A phenylalanine on a helix, close to a strand bearing a glycine and a lysine, is the most distinctive residue of this site on thioredoxin from Bacillales. The binder is an antibody Fv. All structures and binding outcomes here come from a structure prediction model, and none is measured experimentally.

Target sequence: MKELQENELESIKDDVYLLYLYTPFCGTCQLAAKMLSVAEEMLPGVAFYKNNVNYSPVFAKAFQIESVPCFLLFKDGKLVEKGYAFRSVSYLYELIKQKTSETSSM

Starting design: VH: EVQLVQSGAEVKKPGESLKISCKGSGYTYISSIIGWVRQMPGKGLEWMGDIQIFTSKKYYSEKFKVQVTISADKSISTAYLQWSSLKASDTAMYYCARTDGIAYRPYDYWGQGTLVTVSS VL: DIVMTQTPLSLSVTPGQPASISCRSSQSLLSNYGRNDLHWYLQKPGQSPQLLIYEVSKRFEGVPDRFSGSGSGTDFTLKISRVEAEDVGVYYCMQDVQRPPTFGQGTKVEIK

Backbone model:
Amino acid sequence: MKELQENELESIKDDVYLLYLYTPFCGTCQLAAKMLSVAEEMLPGVAFYKNNVNYSPVFAKAFQIESVPCFLLFKDGKLVEKGYAFRSVSYLYELIKQKTSETSSM
Amino acid sequence: EVQLVQSGAEVKKPGESLKISCKGSGYTYISSIIGWVRQMPGKGLEWMGDIQIFTSKKYYSEKFKVQVTISADKSISTAYLQWSSLKASDTAMYYCARTDGIAYRPYDYWGQGTLVTVSS
Amino acid sequence: DIVMTQTPLSLSVTPGQPASISCRSSQSLLSNYGRNDLHWYLQKPGQSPQLLIYEVSKRFEGVPDRFSGSGSGTDFTLKISRVEAEDVGVYYCMQDVQRPPTFGQGTKVEIK
Repeated sequence: MKELQENELESIKDDVYLLYLYTPFCGTCQLAAKMLSVAEEMLPGVAFYKNNVNYSPVFAKAFQIESVPCFLLFKDGKLVEKGYAFRSVSYLYELIKQKTSETSSM
Repeated sequence: EVQLVQSGAEVKKPGESLKISCKGSGYTYISSIIGWVRQMPGKGLEWMGDIQIFTSKKYYSEKFKVQVTISADKSISTAYLQWSSLKASDTAMYYCARTDGIAYRPYDYWGQGTLVTVSS
Repeated sequence: DIVMTQTPLSLSVTPGQPASISCRSSQSLLSNYGRNDLHWYLQKPGQSPQLLIYEVSKRFEGVPDRFSGSGSGTDFTLKISRVEAEDVGVYYCMQDVQRPPTFGQGTKVEIK
């Protein structure tokens, strides 16, 4: 996952992306990051980014980030999922795939 | 208290440019989405497009995509709808409306509208 | 684009009587998020639209409990249990399960 600084979060151009929020002192963040890295390889249509929330206080306040690890899933400018539970690679893969799929007649 | 205050009514001639504004207050602006809705005289509501404030990413209806530009200035909590060359058929009421980007209630608060009249 | 069809387009109601407005979509509104992204707005005479009901059945803040919404998939209903004079205006359903968001044609509610 590519690391983004707070000012880079404002420049994300992808239509579909996941933003992983962490801190260095978070006991579960290493496992969450590993699970997301595997999911990233399985979901080439979704861009994955990470941000150290200690250096993103404006963003954290605006998006009401209550704890880490946390992920935000955006589709077409809309926040479609904010999650604090990571569970498993299979769980993350199915959730992200489901939330980013179209409901169109195609 | 959430408020969206739009710029005042406009009377224009065909071919003139116009930029109307929508200023928000009483909420966290940068996590919001601002949409623009047209209402032709005596007609229903038409979605024109929206802007995700945080990224400035814009989405347009195909009908309006080449006719208008949507933008925002985060520093003054203001969104804009802009024409480079107005037509008489652009005569309508134009509303801005916000979507809370966290709770996701679509267009839960609306501006008062800006009446645009385009006539020779 | 998802086409939203409202019936009736006009409704004249005696005060205190119920009213019912139907909204049908050209395709299912059940999103992959597990929500039916169908919403109802009221535009009172000379006013901006206001949110009444979101996600089929959730009343927005300050909306009286005489307003209720129901339905799923492609068929949705807004009900007013007892119409009051302040309820006159044009009611719109709107979907935002996919872009572009689309509105129904509107249902004008008047008092007899």

Binder residues carry the prefix H: or L: for the heavy or light chain, and target residues carry none. Numbering is sequential along each chain and follows no antibody scheme.

In the starting model, CDR-H1 lies against A62 and F63. CDR-H2 extends from L9, F59 and F63 to the loops containing K13 and G77, while CDR-H3 meets F63, Q64 and K78. The light chain reaches D76, V80 and the C-terminal region. This design is the initial running best.

The first design carries H:T28L/H:I33V in CDR-H1, and predicted affinity decreases sharply. Before the change, H:T28 rests against A62 and H:I33 only grazes G77 and K78. Leucine adds bulk at one position and valine removes it at the other. The variant cannot be placed reliably on the target, so the effects of the substitutions remain unresolved.

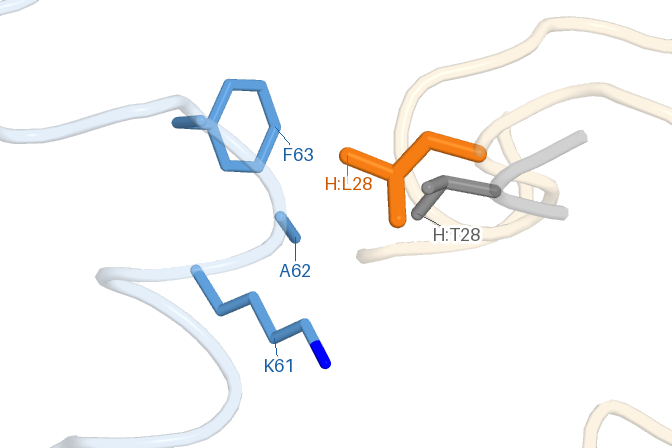
H:T28L near K61, A62 and F63, with the old side chain in gray, the new one in orange and target residues in blue. In every panel, a dashed line is a polar contact in that particular model; the discussion ignores those that don't recur across predictions.

With L:P101Y in CDR-L3, the modelled interface improves. Proline makes no persistent contact with the target, whereas tyrosine lies against K78 and hydrogen-bonds to it. The longer side chain probably suits lysine because its ring can cover the aliphatic stem while its hydroxyl accepts a bond from the amino group. This design becomes the running best.

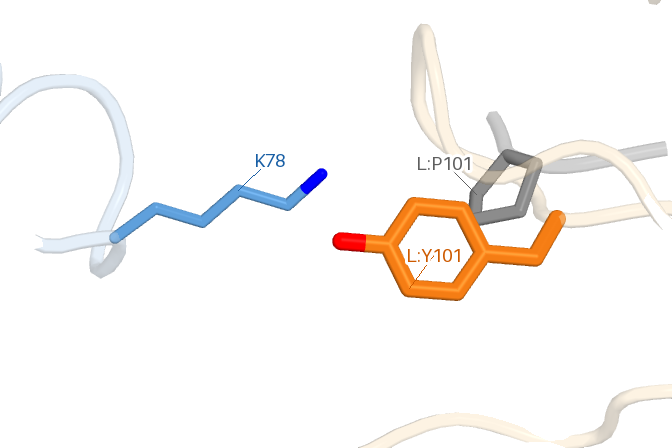
L:P101Y beside target residue K78.

L:N32Q, in CDR-L1, gives a predicted loss. The asparagine sits against Q98 and hydrogen-bonds to the backbone of S101. Glutamine only brushes Q98, E102 and T103, and L:Y101 also loses its packing against K78. The amide chemistry is the same, so the extra methylene appears to carry the group out of position.

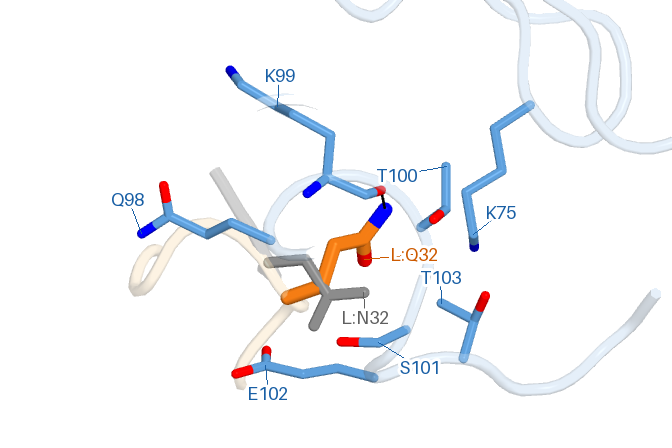
L:N32Q with Q98, S101, E102 and T103 of the target.

H:K57H/H:I102K greatly reduces predicted binding. In the running best, H:K57 of CDR-H2 hydrogen-bonds to the backbone of K13 and D14, and H:I102 of CDR-H3 leans on F63. No dependable binding mode emerges for the variant. Histidine may be too short to reach the loop, and lysine would bring a charge beside an aromatic surface, but this design does not separate the effects.

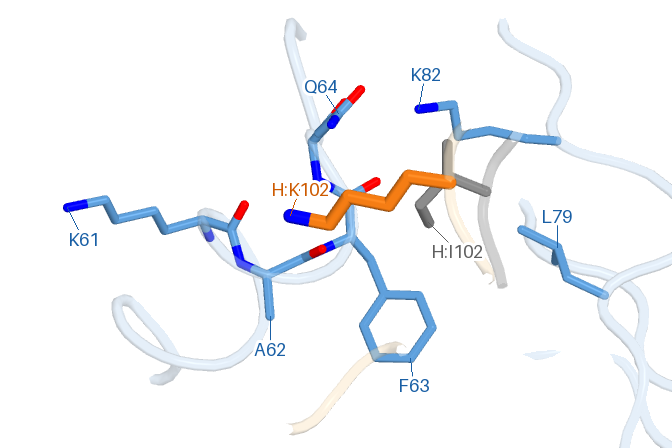
H:I102K, overlaid on the earlier pose, near F63, Q64, L79 and K82.

The adjacent CDR-H2 substitutions H:F54R/H:T55Y produce a large predicted loss. H:F54 contacts F63 and H:T55 contacts E10 in the running best, whereas the position of the variant is uncertain. Although arginine could in principle pair with E10, it is probably a poor replacement for a phenyl ring among L9, F59 and F63. The bulk of the new tyrosine may also contribute.

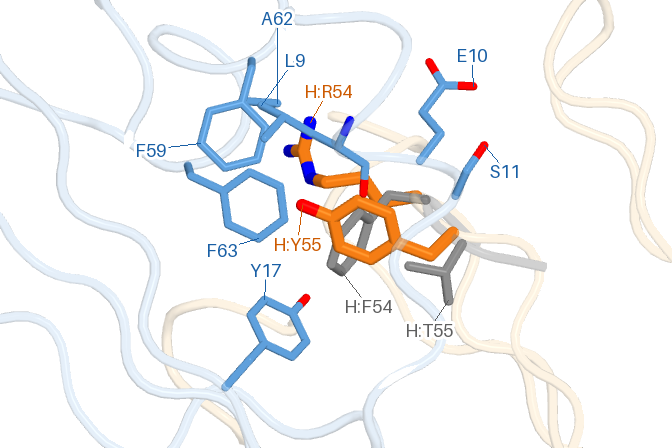
H:F54R/H:T55Y, overlaid on the earlier pose, with L9, E10, F59 and F63.

Predicted affinity decreases steeply with H:F54A/H:Y104F. Alanine removes the ring that meets F63, and phenylalanine removes the hydroxyl from H:Y104, a CDR-H3 residue lying along K78. The model settles on no reliable complex. Lost hydrophobic contact at F63 is a plausible cause, though a cost from the missing hydroxyl cannot be excluded.

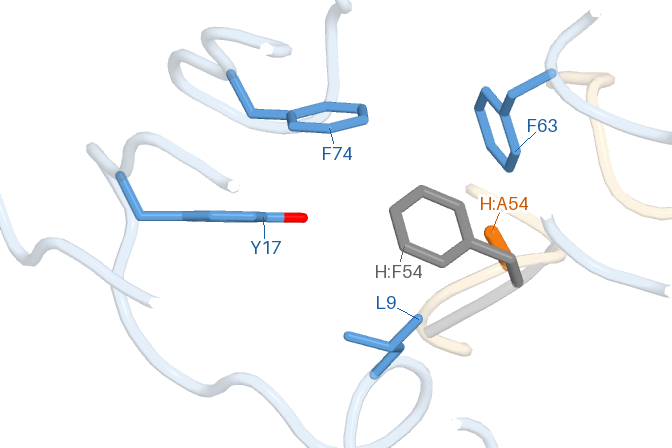
H:F54A, overlaid on the earlier pose, with L9, Y17, F63 and F74.

H:K57D/L:Q27W alters both chains, and the modelled interface deteriorates severely. H:K57 donates hydrogen bonds to the backbone of K13 and D14, while L:Q27 in CDR-L1 scarcely reaches S105 and M106. Aspartate cannot donate those bonds and may be repelled by D14 and D15. This explanation remains an inference, since the variant has no trustworthy placement and also carries a large tryptophan.

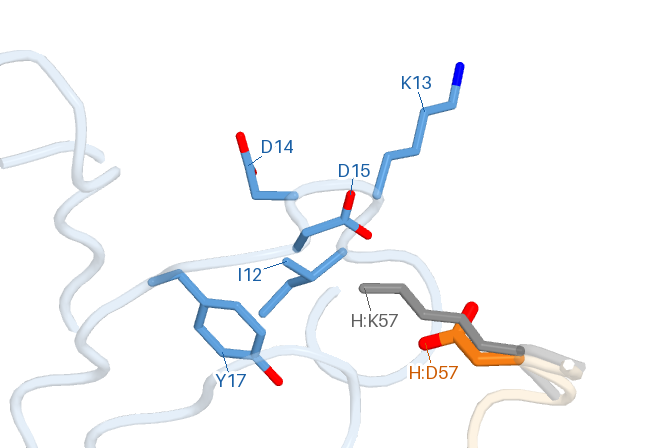
H:K57D, overlaid on the earlier pose, beside K13, D14 and D15.

For H:F54E/L:R99N, predicted binding is much reduced. The original residues supply packing against F63 and, from L:R99 in CDR-L3, a hydrogen bond to the backbone of D76. New contacts cannot be assigned with confidence. A carboxylate is costly to bury in a hydrophobic patch, and asparagine may fall short of D76, so either substitution could be responsible.

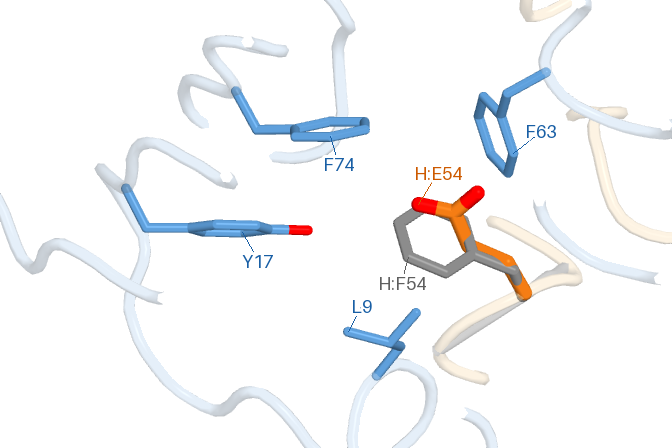
H:F54E, overlaid on the earlier pose, with L9, Y17, F63 and F74.

L:N32I/L:Y33F in CDR-L1 leads to a large predicted loss. In the running best, L:N32 touches Q98 and bonds to the S101 backbone, and L:Y33 lies against K99. Both substitutions remove polar groups, and the Fv no longer adopts a well-defined position. The loop may need hydrogen-bonding side chains to suit this polar stretch of the target.

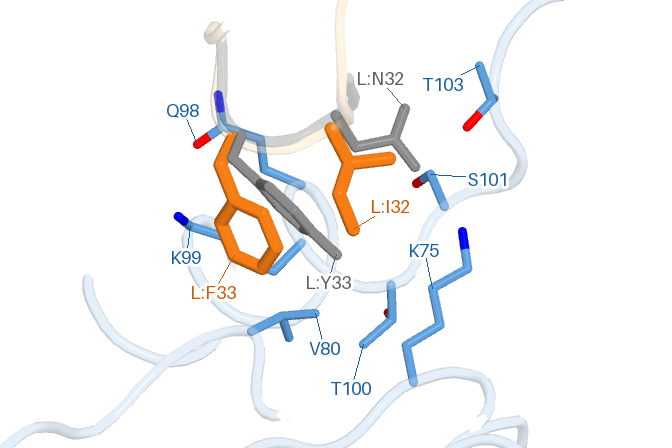
L:N32I/L:Y33F, overlaid on the earlier pose, with V80, Q98, K99 and S101.

H:I102K alone causes predicted affinity to decrease sharply. The isoleucine lies against F63, and with lysine in its place the model finds no convincing complex. This substitution is therefore sufficient for a loss like that of H:K57H/H:I102K, although the effect of H:K57H stays unknown. The likely reason is a charge placed near F63 and L79, with K82 also close by.

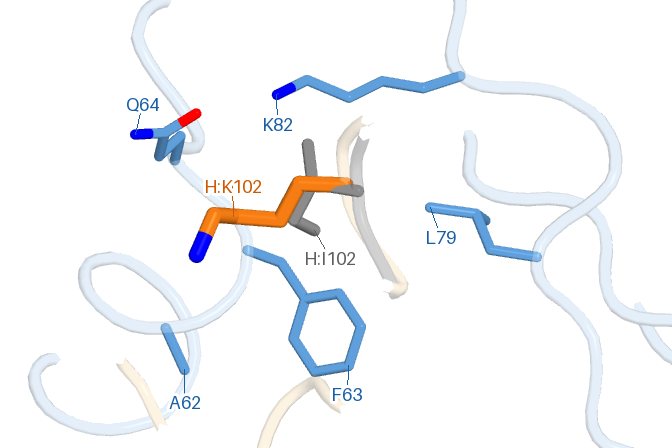
H:I102K near F63, Q64, L79 and K82.

With H:T28L/L:Y33H, the modelled interface deteriorates markedly. H:L28 keeps the contact with A62 and adds Q64, while L:H33 keeps K99 and adds V80. L:N32 also gains contact with K99. These contacts do not explain the loss, which shows that touching more of the target need not help. Neither substitution is tested alone.

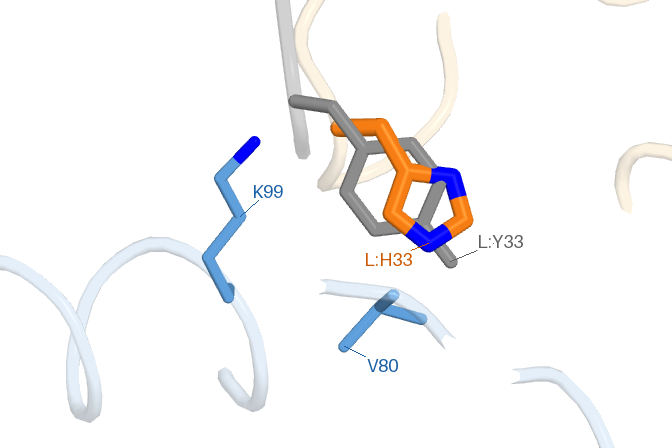
L:Y33H beside V80 and K99.

H:G101L in CDR-H3 leaves predicted binding essentially unchanged. Glycine hardly reaches L79, whereas leucine fits against F63, K78 and L79. At the same time, H:S31 loses its packing against A62 and L:Y101 its hydrogen bond to K78. The gains and losses may cancel, and the running best keeps its glycine.

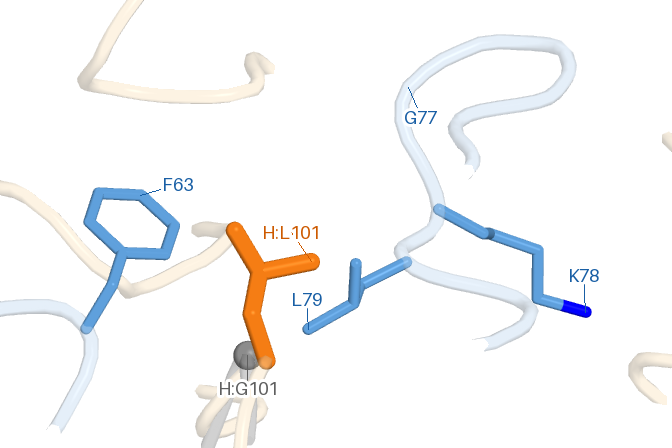
H:G101L with F63, G77, K78 and L79.

H:S31T/H:K57A results in a large predicted loss. H:S31 in CDR-H1 sits against A62 and F63 and bonds to the A62 backbone, a close fit that an added methyl group might disturb. Alanine removes the amino group through which H:K57 holds the backbone of K13 and D14. The variant is not docked with any certainty, and the loss may come from either site.

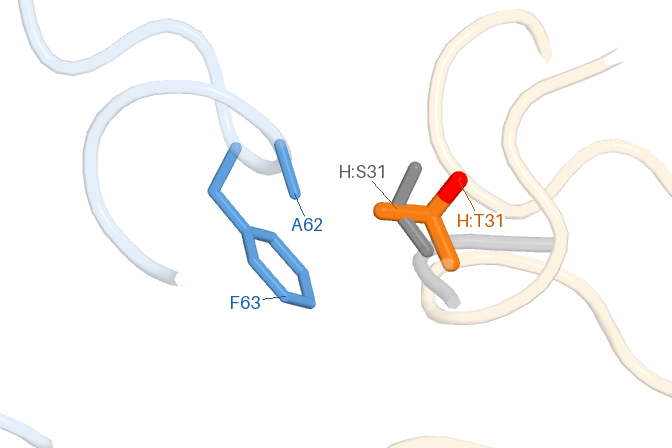
H:S31T beside A62 and F63.

Predicted affinity decreases with H:Q52L in CDR-H2. Leucine preserves the packing against G77 but cannot form the hydrogen bond that glutamine makes to its backbone. The bonds from H:K57 to D14 and from L:Y101 to K78 also disappear. A new bond from L:N32 to the E102 backbone and a salt bridge from L:D37 to K78 apparently do not compensate.

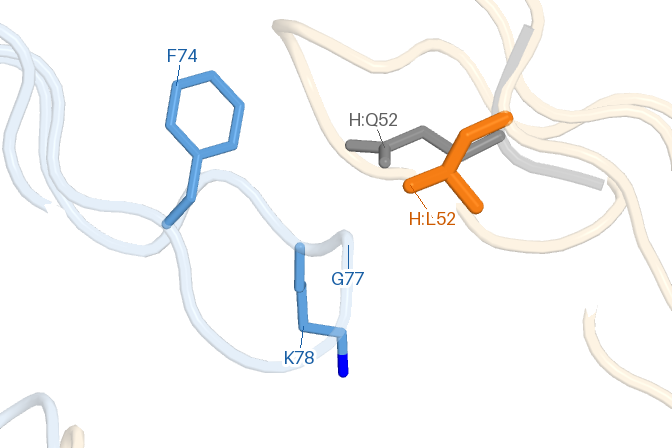
H:Q52L with F74, G77 and K78.

H:Y29F/H:I33M in CDR-H1 yields a predicted gain. Neither aromatic residue at H:29 makes lasting contact with the target, and H:M33 only skims G77 and K78, where isoleucine skims G77. H:Q52 even loses its hydrogen bond to G77, so that bond is not indispensable. The contacts do not account for the gain, which may reflect packing within the Fv. Both substitutions join L:P101Y in the running best.

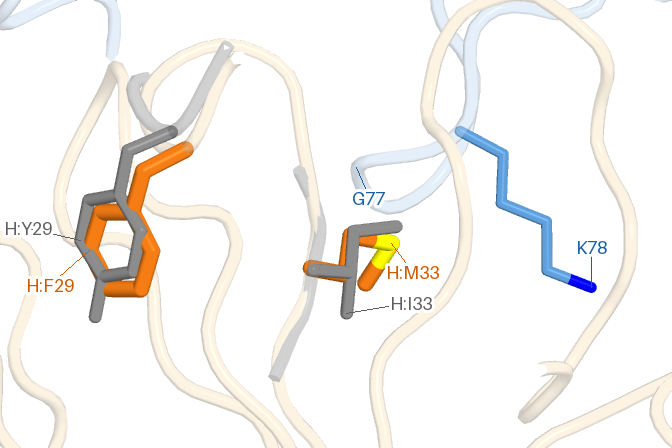
H:Y29F/H:I33M with G77 and K78.

With H:T99E/H:G101I in CDR-H3, predicted affinity increases. Threonine has no stable target contact, but glutamate forms a salt bridge with K78. Isoleucine turns the marginal approach of glycine to L79 into side-chain packing, while a backbone hydrogen bond from L:D96 to K78 is lost. Charge pairing and hydrophobic contact may both help, though neither substitution is isolated and leucine at H:101 brings no net benefit in its earlier setting. Both are carried forward.

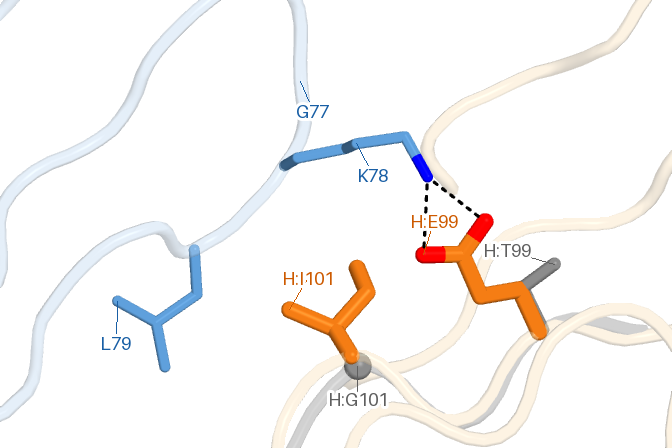
H:T99E/H:G101I with G77, K78 and L79.

H:F54K/L:V97Y strongly reduces predicted binding. In the running best, H:F54 nestles against L9, E10, F59 and F63, whereas L:V97 in CDR-L3 only grazes T103. The variant has no reliable orientation on the target. A charged residue in the hydrophobic patch is the more likely cause, although the added tyrosine is not tested separately.

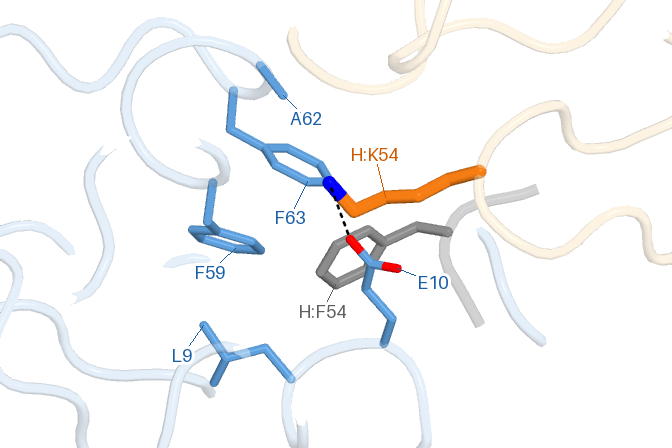
H:F54K with L9, E10, F59, A62 and F63.

The best design overall carries H:Y29F/H:I33M/H:T99E/H:G101I/L:P101Y. Its predicted binding is greatly improved over the start, and its interface is modelled with confidence.

Final design: VH: EVQLVQSGAEVKKPGESLKISCKGSGYTFISSMIGWVRQMPGKGLEWMGDIQIFTSKKYYSEKFKVQVTISADKSISTAYLQWSSLKASDTAMYYCAREDIIAYRPYDYWGQGTLVTVSS VL: DIVMTQTPLSLSVTPGQPASISCRSSQSLLSNYGRNDLHWYLQKPGQSPQLLIYEVSKRFEGVPDRFSGSGSGTDFTLKISRVEAEDVGVYYCMQDVQRPYTFGQGTKVEIK

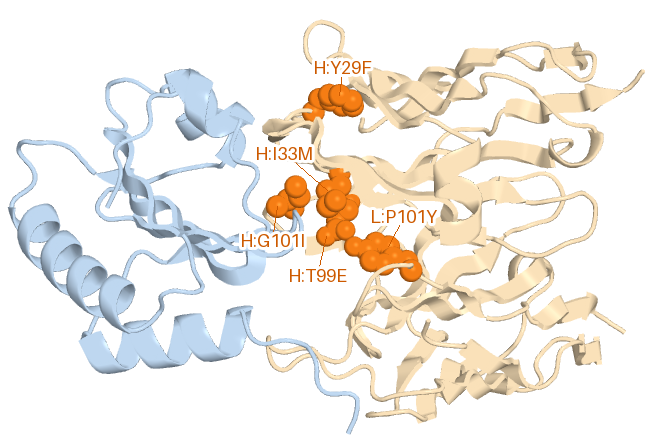
The final complex, with the target in pale blue, the binder in pale orange and side chains that differ from the start as orange spheres.

The predictions favor a binder that covers the surface around F63 with nonpolar side chains: an aromatic ring at H:54 against L9, F59 and F63, and an aliphatic residue at H:102. H:I101 extends this cover to L79, and the small H:T28 and H:S31 fit against A62. Around K78 they favor acids and hydrogen-bond acceptors, supplied by H:E99, L:D96 and L:Y101. The surrounding loops suit polar residues of the proper reach: H:K57 at K13 to D15, H:Q52, H:Y59 and L:R99 at D76 and G77, and L:N32 at S101, with L:Y33 resting on V80 and K99.

The clearest things to avoid, each tested alone, are lysine at H:102, leucine at H:52 and a longer amide at L:32. Every design that replaces H:F54, H:K57, H:T28 or L:Y33 also shows a large predicted loss. Each of those carries another substitution, so the predictions favor keeping these residues without establishing what each one contributes.